Q: What is the target?

A: A response regulatory domain-containing protein from Candidatus Firestonebacteria, possibly just one domain of it.

Q: Its sequence is: MKTILVVDDEENIRQLYSEAFKEEGYNVLLAATGTEGLEMASKNTVDLIILDIRLPDIDGLSVLEKLSRDNKKEVPPVILNSAYSGYENNSNVWLAEKYLIKSGDLEELKNTVKKIVERK
The starting binder is this nanobody, numbered sequentially like the target: QVQLQESGGGLVMTGGSLRLSCAVSGRTSSLYKIAWFRQAPGKEREFVSGMNWENGISYSADSVKDRFTISRDKTKNTVYLQMNSLKPEDTAVYYCAARDKDYYGLSPYRNAFQYWGQGTQVTVSS

A model of the two together, with the target as the first chain:
């Protein structure tokens, strides 16, 4: 069973994603802050991270950079999931597997997660 | 389907500059990321600098970000690594690597690239 970590400060998003990915057969971990996300990624076996950019403590682009520098632990692929376009020009985005705009239709997100966790 | 060929390596004095080239050929329409890696003797291959193939947004490792610049000539399908202020620690074989949009793997700090060049030697002398 693959484990997905959702890092998003909005409870409605965490609940929506948790229900959707549990229905797809994933184990789901939730974090409300960037620091909590980093801690959970360190303490758990995580196969993929869905990471919001705007977080209350440290922004998700900084979380992504910190995750990518930990060369003592395997770093899972990261999908950046933002309500906003425009962050695509930040160089830290290169570290992510994919950048997706939040949508009420989760099909693109679900398909992208499946492609990542079921390949290689 | 994609072939990568590095060139431009050589011997250079500390403080000098080199520009590496990576010629990209074959089916490039689905390329997503291209990057430079390097491997010094007895060490693991490490990421140096990378670029999104389509939009050109780049990222470089901290150890080189103030000294190395990745760039691209879209008309020639060639990617460059401009290396300035070279140090003996930069001595390594430098590899060009690329991946397609639908090639999903581990993080970019691990060996998640599908196409690799043969490498070019850079030697920085004191």
């Amino acid at each position: 069973m693959k484990t997905i970590l959702v890092v998003d400060d909005e409870e409605n998003i965490r609940q929506l994603y948790s229900e959707a990915f549990k229905e797809e057969g994933y184990n789901v971990l939730l974090a409300a802050t960037g620091t909590e996300g980093l801690e959970m990624a360190s303490k758990n076996t995580v196969d993929l991270i869905i990471l919001d950019i705007r977080l209350p403590d440290i922004d998700g682009l900084s979380v992504l950079e910190k995750l990518s520098r930990d060369n003592k632990k395997e770093v899972p692929p990261v999908i950046l999931n933002s309500a906003y376009s425009g962050y695509e020009n930040n160089s830290n985005v290169w570290l992510a597997e994919k950048y997706l705009i939040k949508s009420g239709d989760l099909e693109e997100l679900k398909n992208t997660v499946k492609k990542i966790v079921e390949r290689k | 389907q994609v072939q990568l060929q590095e060139s431009g390596g050589g011997l250079v004095m500390t403080g000098g500059s080199l520009r590496l080239s990576c010629a990209v050929s074959g089916r490039t329409s689905s390329l997503y990321k291209i990057a430079w890696f390097r491997q010094a003797p007895g060490k693991e291959r490490e990421f140096v600098s990378g670029m999104n193939w389509e939009n050109g947004i780049s990222y470089s490792a901290d150890s080189v970000k103030d000294r190395f610049t990745i760039s691209r000539d879209k008309t020639k399908n060639t990617v460059y690594l401009q290396m300035n202020s070279l140090k003996p620690e930069d001595t390594a074989v430098y590899y060009c690597a690329a991946r397609d949009k639908d090639y999903y793997g581990l993080s970019p700090y691990r060996n998640a690239f599908q196409y690799w060049g043969q490498g070019t030697q850079v030697t920085v002398s004191s």
Where does it sit?

A: On a surface of helices and loops that includes the target's W94 and L95, the acidic E65 and E97, and the basic R69, K115 and R119. The nanobody reaches it with all three CDR loops and some framework. Every structure and effect here is computed, not measured, with each effect resting on how a predicted interface is rated.

Q: What does L106P+S107P do in the binder's CDR3?

A: This variant is predicted to bind better and becomes the reference. P106 grazes the target's R119 and K120, where leucine had no lasting contact, while P107 gives up serine's faint touch on V75. The binder's Y109 moves from L95 to P77, and its K101 gains a backbone hydrogen bond to K98. The prolines themselves touch little, so they may help by stiffening the loop.

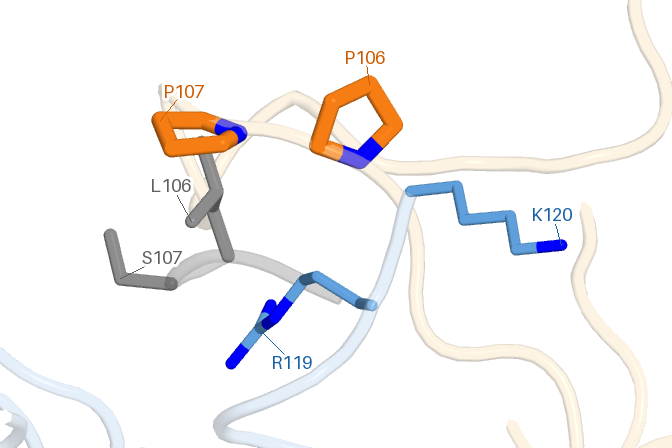
L106P+S107P near the target's R119 and K120, with the old binder laid onto the new pose, old side chains gray, new ones orange and target residues blue. Throughout, dashed lines are the polar contacts of just the one model drawn; some don't hold up in repeat predictions, and the text doesn't count them.

Q: And I57L+P108L+Y109S, across CDR2 and CDR3?

A: These mutations are predicted to improve binding and are carried forward. The nanobody repositions, and residue 57 keeps the target's N89 while trading E88 and S91 for V93 and W94. L108 rests against S68 and L95, where proline only brushed E74. S109 loses tyrosine's contacts with E74, P77 and R119, but the binder's Y59 now hydrogen-bonds to E65. Better coverage of the hydrophobic patch plausibly outweighs the losses.

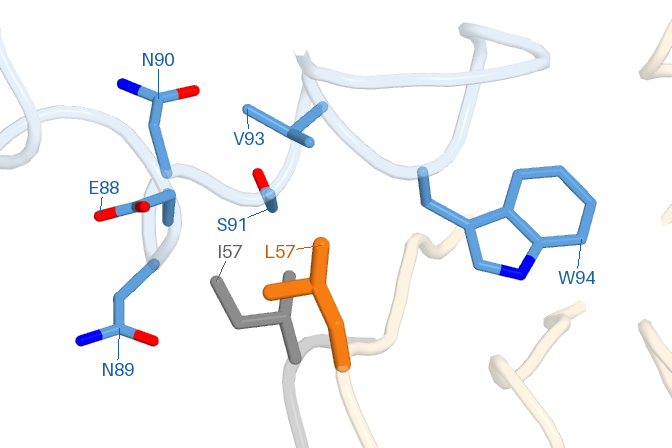
I57L beside the target's N89, V93 and W94.

Q: What about G105P+P106G+L108S in CDR3?

A: Predicted binding is far worse, so the reference stands. Residue 105 has no lasting contact either way, G106 loses proline's contact with the target's E74, and S108 lies against E74 instead of S68 and L95. The binder settles differently, without the bond from its Y59 to E65. Both the smaller side chain at 108 and an altered loop shape could contribute.

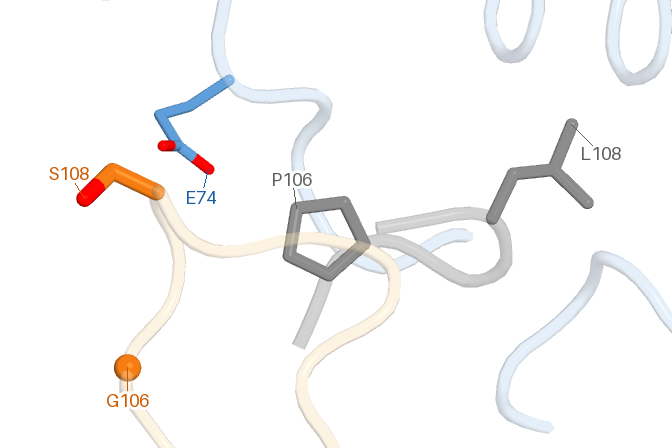
L108S and P106G near the target's E74, with the old binder laid onto the new pose.

Q: How does Y32S+E54D+A112G fare, with a mutation in each CDR?

A: It is predicted to bind better and takes over as the reference. S32 gives up tyrosine's hydrogen bonds to the backbone of the target's A96 and E97, and residues 54 and 112 hold no contact before or after. The gains are indirect: the binder's N52 and P107 both come against W94, N52 with a hydrogen bond. Smaller side chains may let the loops close around the tryptophan.

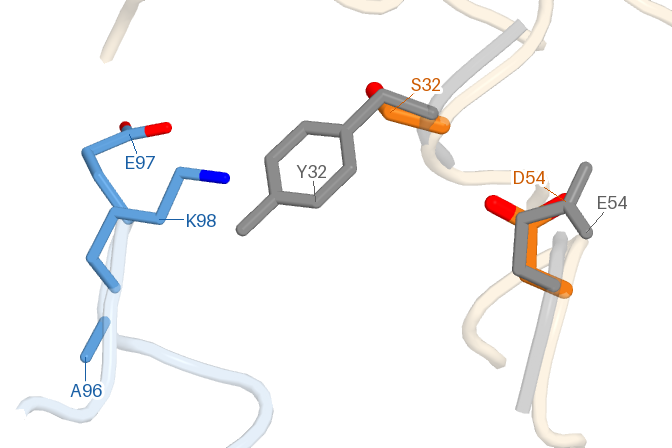
Y32S and E54D, with the target's A96, E97 and K98.

Q: What happens with S58T+G105H+R110E, in CDR2 and CDR3?

A: Binding is predicted to improve, making this the new reference. Where glycine skimmed the target's E97, H105 hydrogen-bonds to the backbone of K120. The binder's neighboring Y104 gains contact with K115 and a backbone bond to R119, although its M51 loses a backbone bond to W94. Residue 58 still only grazes S91, and 110 stays clear. Firmer anchoring of CDR3 is a likely explanation, though no mutation is tested alone.

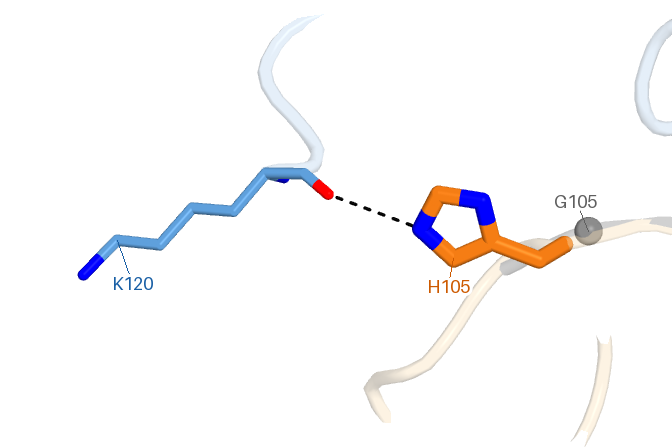
G105H and the target's K120.

Q: Does M51F+T58Y in CDR2 change anything?

A: Predicted binding is about the same, and the reference is kept. F51 makes a backbone hydrogen bond to the target's W94, which methionine only brushed, and Y58 lightly touches W94 as well as S91. Meanwhile the binder's N52 loses its hold on W94. Gains and losses may cancel, with neither new ring adding much packing.

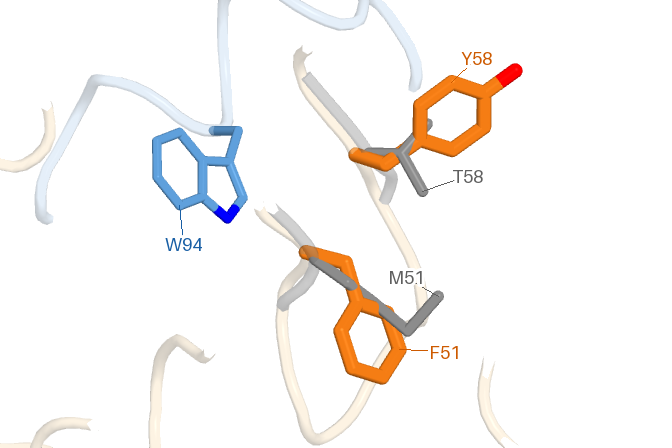
T58Y and M51F around the target's W94.

Q: And N52H+L57E+L108Q, in the same loop and CDR3?

A: The variant is predicted to bind far worse and is dropped. H52 stays against the target's W94 but lacks asparagine's hydrogen bond. E57 merely skims N89 and W94 and leaves V93. Q108 keeps only L95, whereas the reference's leucine also spans S68, R69 and K72. The binder's Y59 loses its bond to E65 too. Polar groups probably suit the hydrophobic patch poorly.

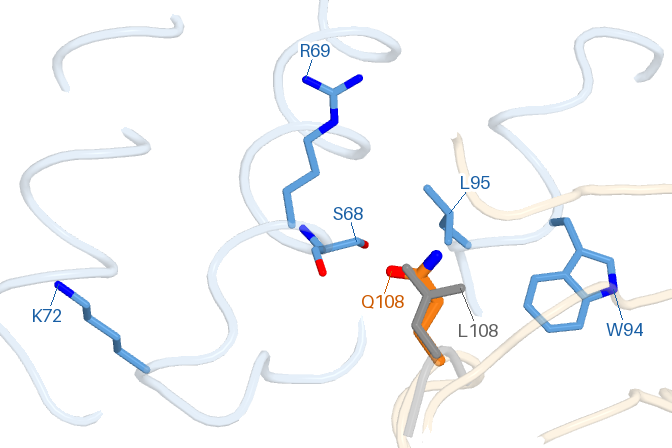
L108Q among the target's S68, R69, K72, W94 and L95.

Q: What does T58S+Y59R+H105S do?

A: It is predicted to impair binding greatly and is not kept. R59 replaces tyrosine's hydrogen bond to the target's E65 with a salt bridge, bonds to N92 and still lies against W94 and L95. However, it also brings a positive charge near R69, which may offset the bridge. S105 loses the bond to K120, and residue 58 remains marginal.

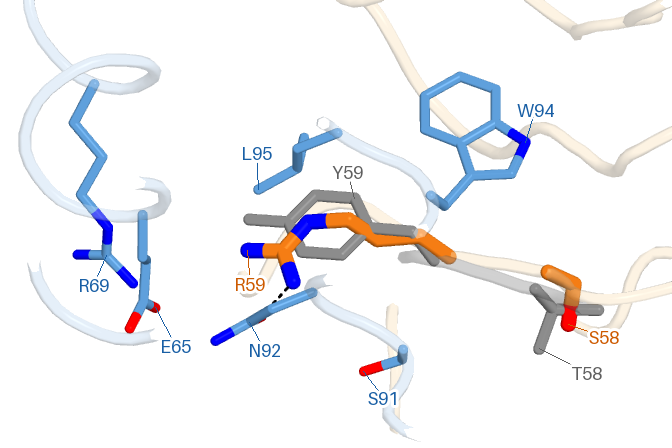
Y59R and T58S, with the target's E65, R69, N92, W94 and L95.

Q: How about K33Y+P107I+S109W, in CDR1 and CDR3?

A: Predicted binding falls sharply, so the reference stays. In that reference, the binder's K33 lies along the target's W94 and bonds to its backbone, P107 meets W94 and L95, and S109 touches K73. The bulkier replacements may crowd the site, but the variant cannot be placed reliably, so its contacts offer no explanation.

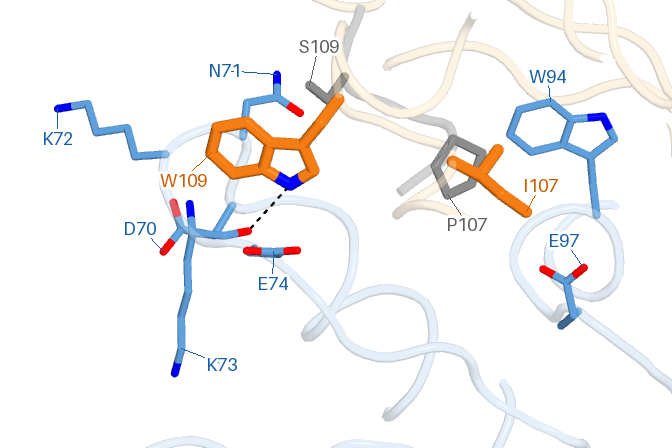
S109W and P107I, with the target's K72, K73, E74 and W94.

Q: What comes of N55S+H105G+E110T, in CDR2 and CDR3?

A: This is predicted to bind much worse and is set aside. The binder's residues 55 and 110 hold no contact in either form. G105 exchanges histidine's bond to the target's K120 for a backbone bond to E97. The binder's Y104 also loses its bond to R119, P106 leaves V75, and Y59 lets go of E65. This suggests that histidine helps position the surrounding loop.

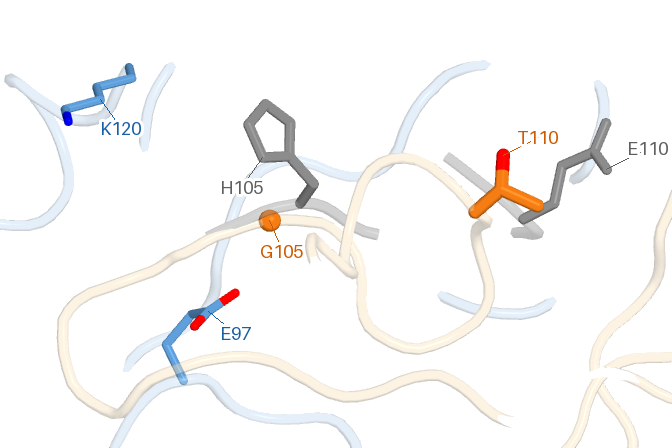
H105G and E110T, with the target's E97 and K120.

Q: And M51F+L57H+L108I?

A: A large drop in binding is predicted, leaving the reference in place. H57 hydrogen-bonds to the target's N89 and the backbone of E88 but abandons V93 and W94. I108 keeps S68 and loses R69, K72 and L95. F51, like methionine, only grazes W94, and the binder's N52 loses that residue. Since M51F also appears in a neutral variant, the lost leucines are the likelier cause.

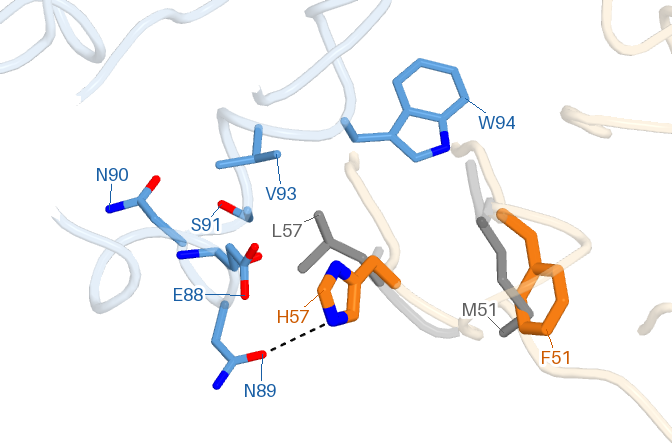
L57H and M51F, with the target's E88, N89, V93 and W94.

Q: What is the effect of S32D+H105G?

A: It is predicted to impair binding severely and is not adopted. The binder's residue 32 has no lasting contact as serine or aspartate. G105 again bonds to the target's E97 instead of K120, and the binder's Y59, P106 and L108 lose E65, V75 and S68 respectively. The repeated pattern points to H105G, although the added charge could contribute.

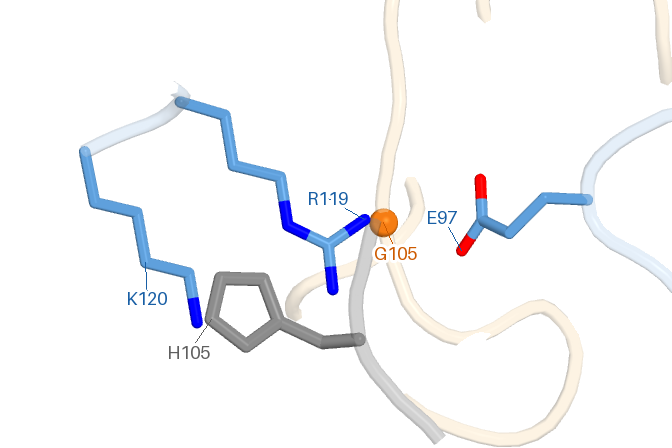
H105G near the target's E97, R119 and K120.

Q: How does L57I+Y104W+L108M turn out?

A: It is predicted to bind far worse, so the reference holds. I57 lies against the target's N89 and S91 instead of reaching V93 and W94. W104 keeps E97, I116 and R119 but loses K115 and the backbone bond to R119, while M108 retains only L95. The binder's N52 and H105 also lose their hydrogen bonds. All the replacements are hydrophobic, so shape seems to matter as well.

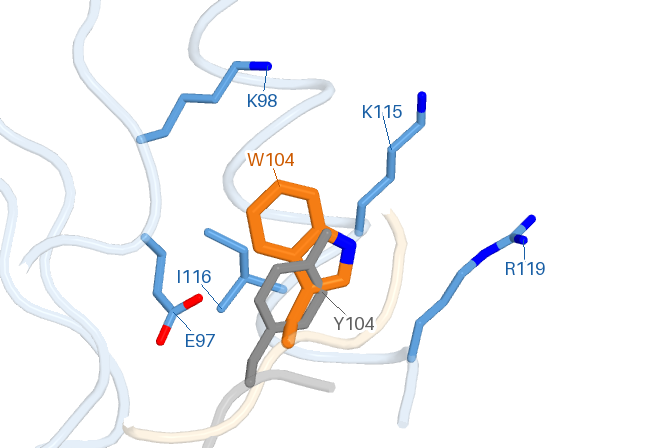
Y104W among the target's E97, K115, I116 and R119.

Q: What about Y59F+S109R?

A: Binding is predicted to be worse, and the reference is retained. F59 preserves the ring's contacts with the target's S91, W94 and L95 but has no hydroxyl to bond to E65. R109 trades serine's packing against K73 for glancing contacts with D70, N71, K73, E74 and V75. The missing hydrogen bond is a plausible cause, but the arginine may share the blame.

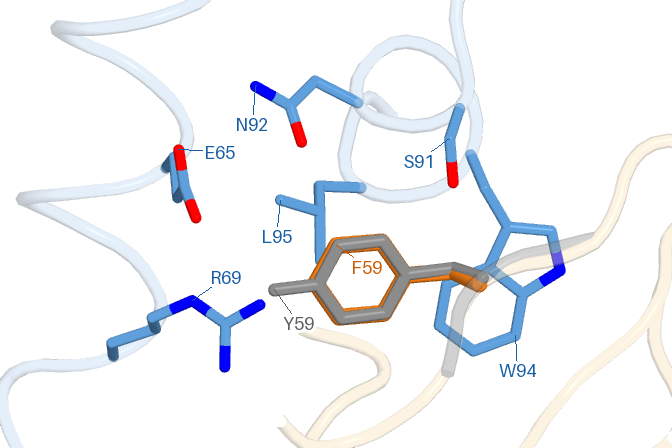
Y59F beside the target's E65, S91, W94 and L95.

Q: And Y104N+P106H+F113L in CDR3?

A: These mutations are predicted to impair binding heavily and are not carried forward. N104 touches only the target's R119, losing the backbone bond there along with E97, K115 and I116. H106 keeps V75 and swaps K73 for a hydrogen bond to S68. L113 loses phenylalanine's contact with W94. The new bond apparently cannot make up for the missing aromatic rings.

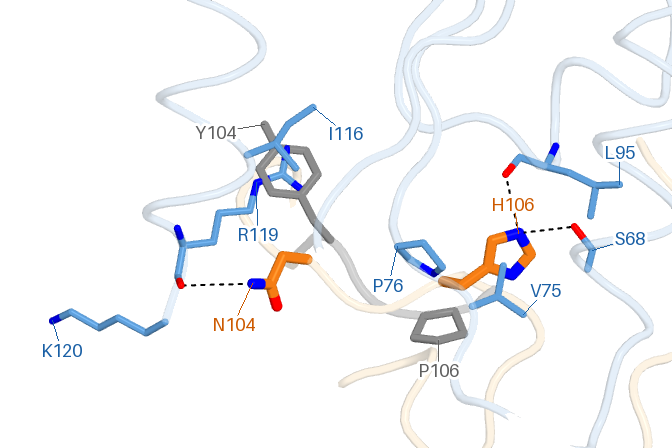
Y104N and P106H, with the target's S68, V75, I116 and R119.

Q: Which design is best overall?

A: The reference reached with S58T+G105H+R110E, which also carries L106P+S107P, I57L+P108L+Y109S and Y32S+E54D+A112G. It is predicted to bind far better than the start, with a confidently modelled interface.

Its sequence is: QVQLQESGGGLVMTGGSLRLSCAVSGRTSSLSKIAWFRQAPGKEREFVSGMNWDNGLTYSADSVKDRFTISRDKTKNTVYLQMNSLKPEDTAVYYCAARDKDYYHPPLSENGFQYWGQGTQVTVSS

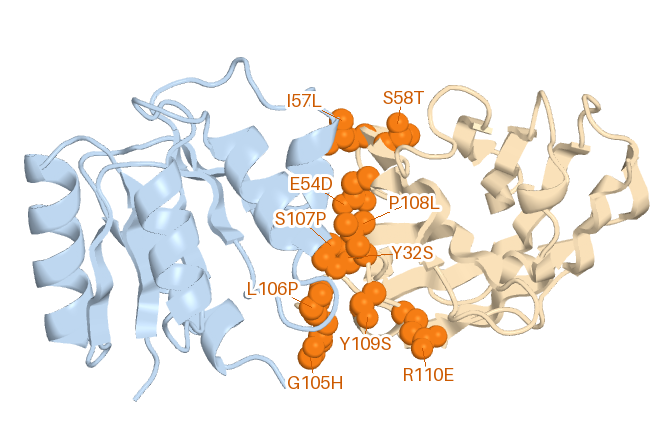
The whole final complex, with the target pale blue, the binder pale orange and side chains that differ from the start as orange spheres.

Q: What does this target want from a binder?

A: The predictions favor enclosing the target's W94 and L95, here with the binder's K33, F47, N52, L57, Y59, P107, L108 and F113. Leucine is preferred at 57 and 108, and tyrosine at 59 offers both a ring for that patch and a hydroxyl for E65. In CDR3, they favor tyrosine at 104 against E97, K115, I116 and R119, histidine at 105 to reach the backbone of K120, and prolines at 106 and 107. Salt bridges from the binder's E44, D62 and R99 to the target's K73, R69 and E97 complete the interface.

The predictions disfavor polar or differently shaped replacements for the leucines, small residues at 105, and trading aromatic packing for new polar bonds. Arginine at 59 and added bulk at 33, 107 and 109 also look unpromising. Because the mutations come in groups, each single-position preference remains an inference.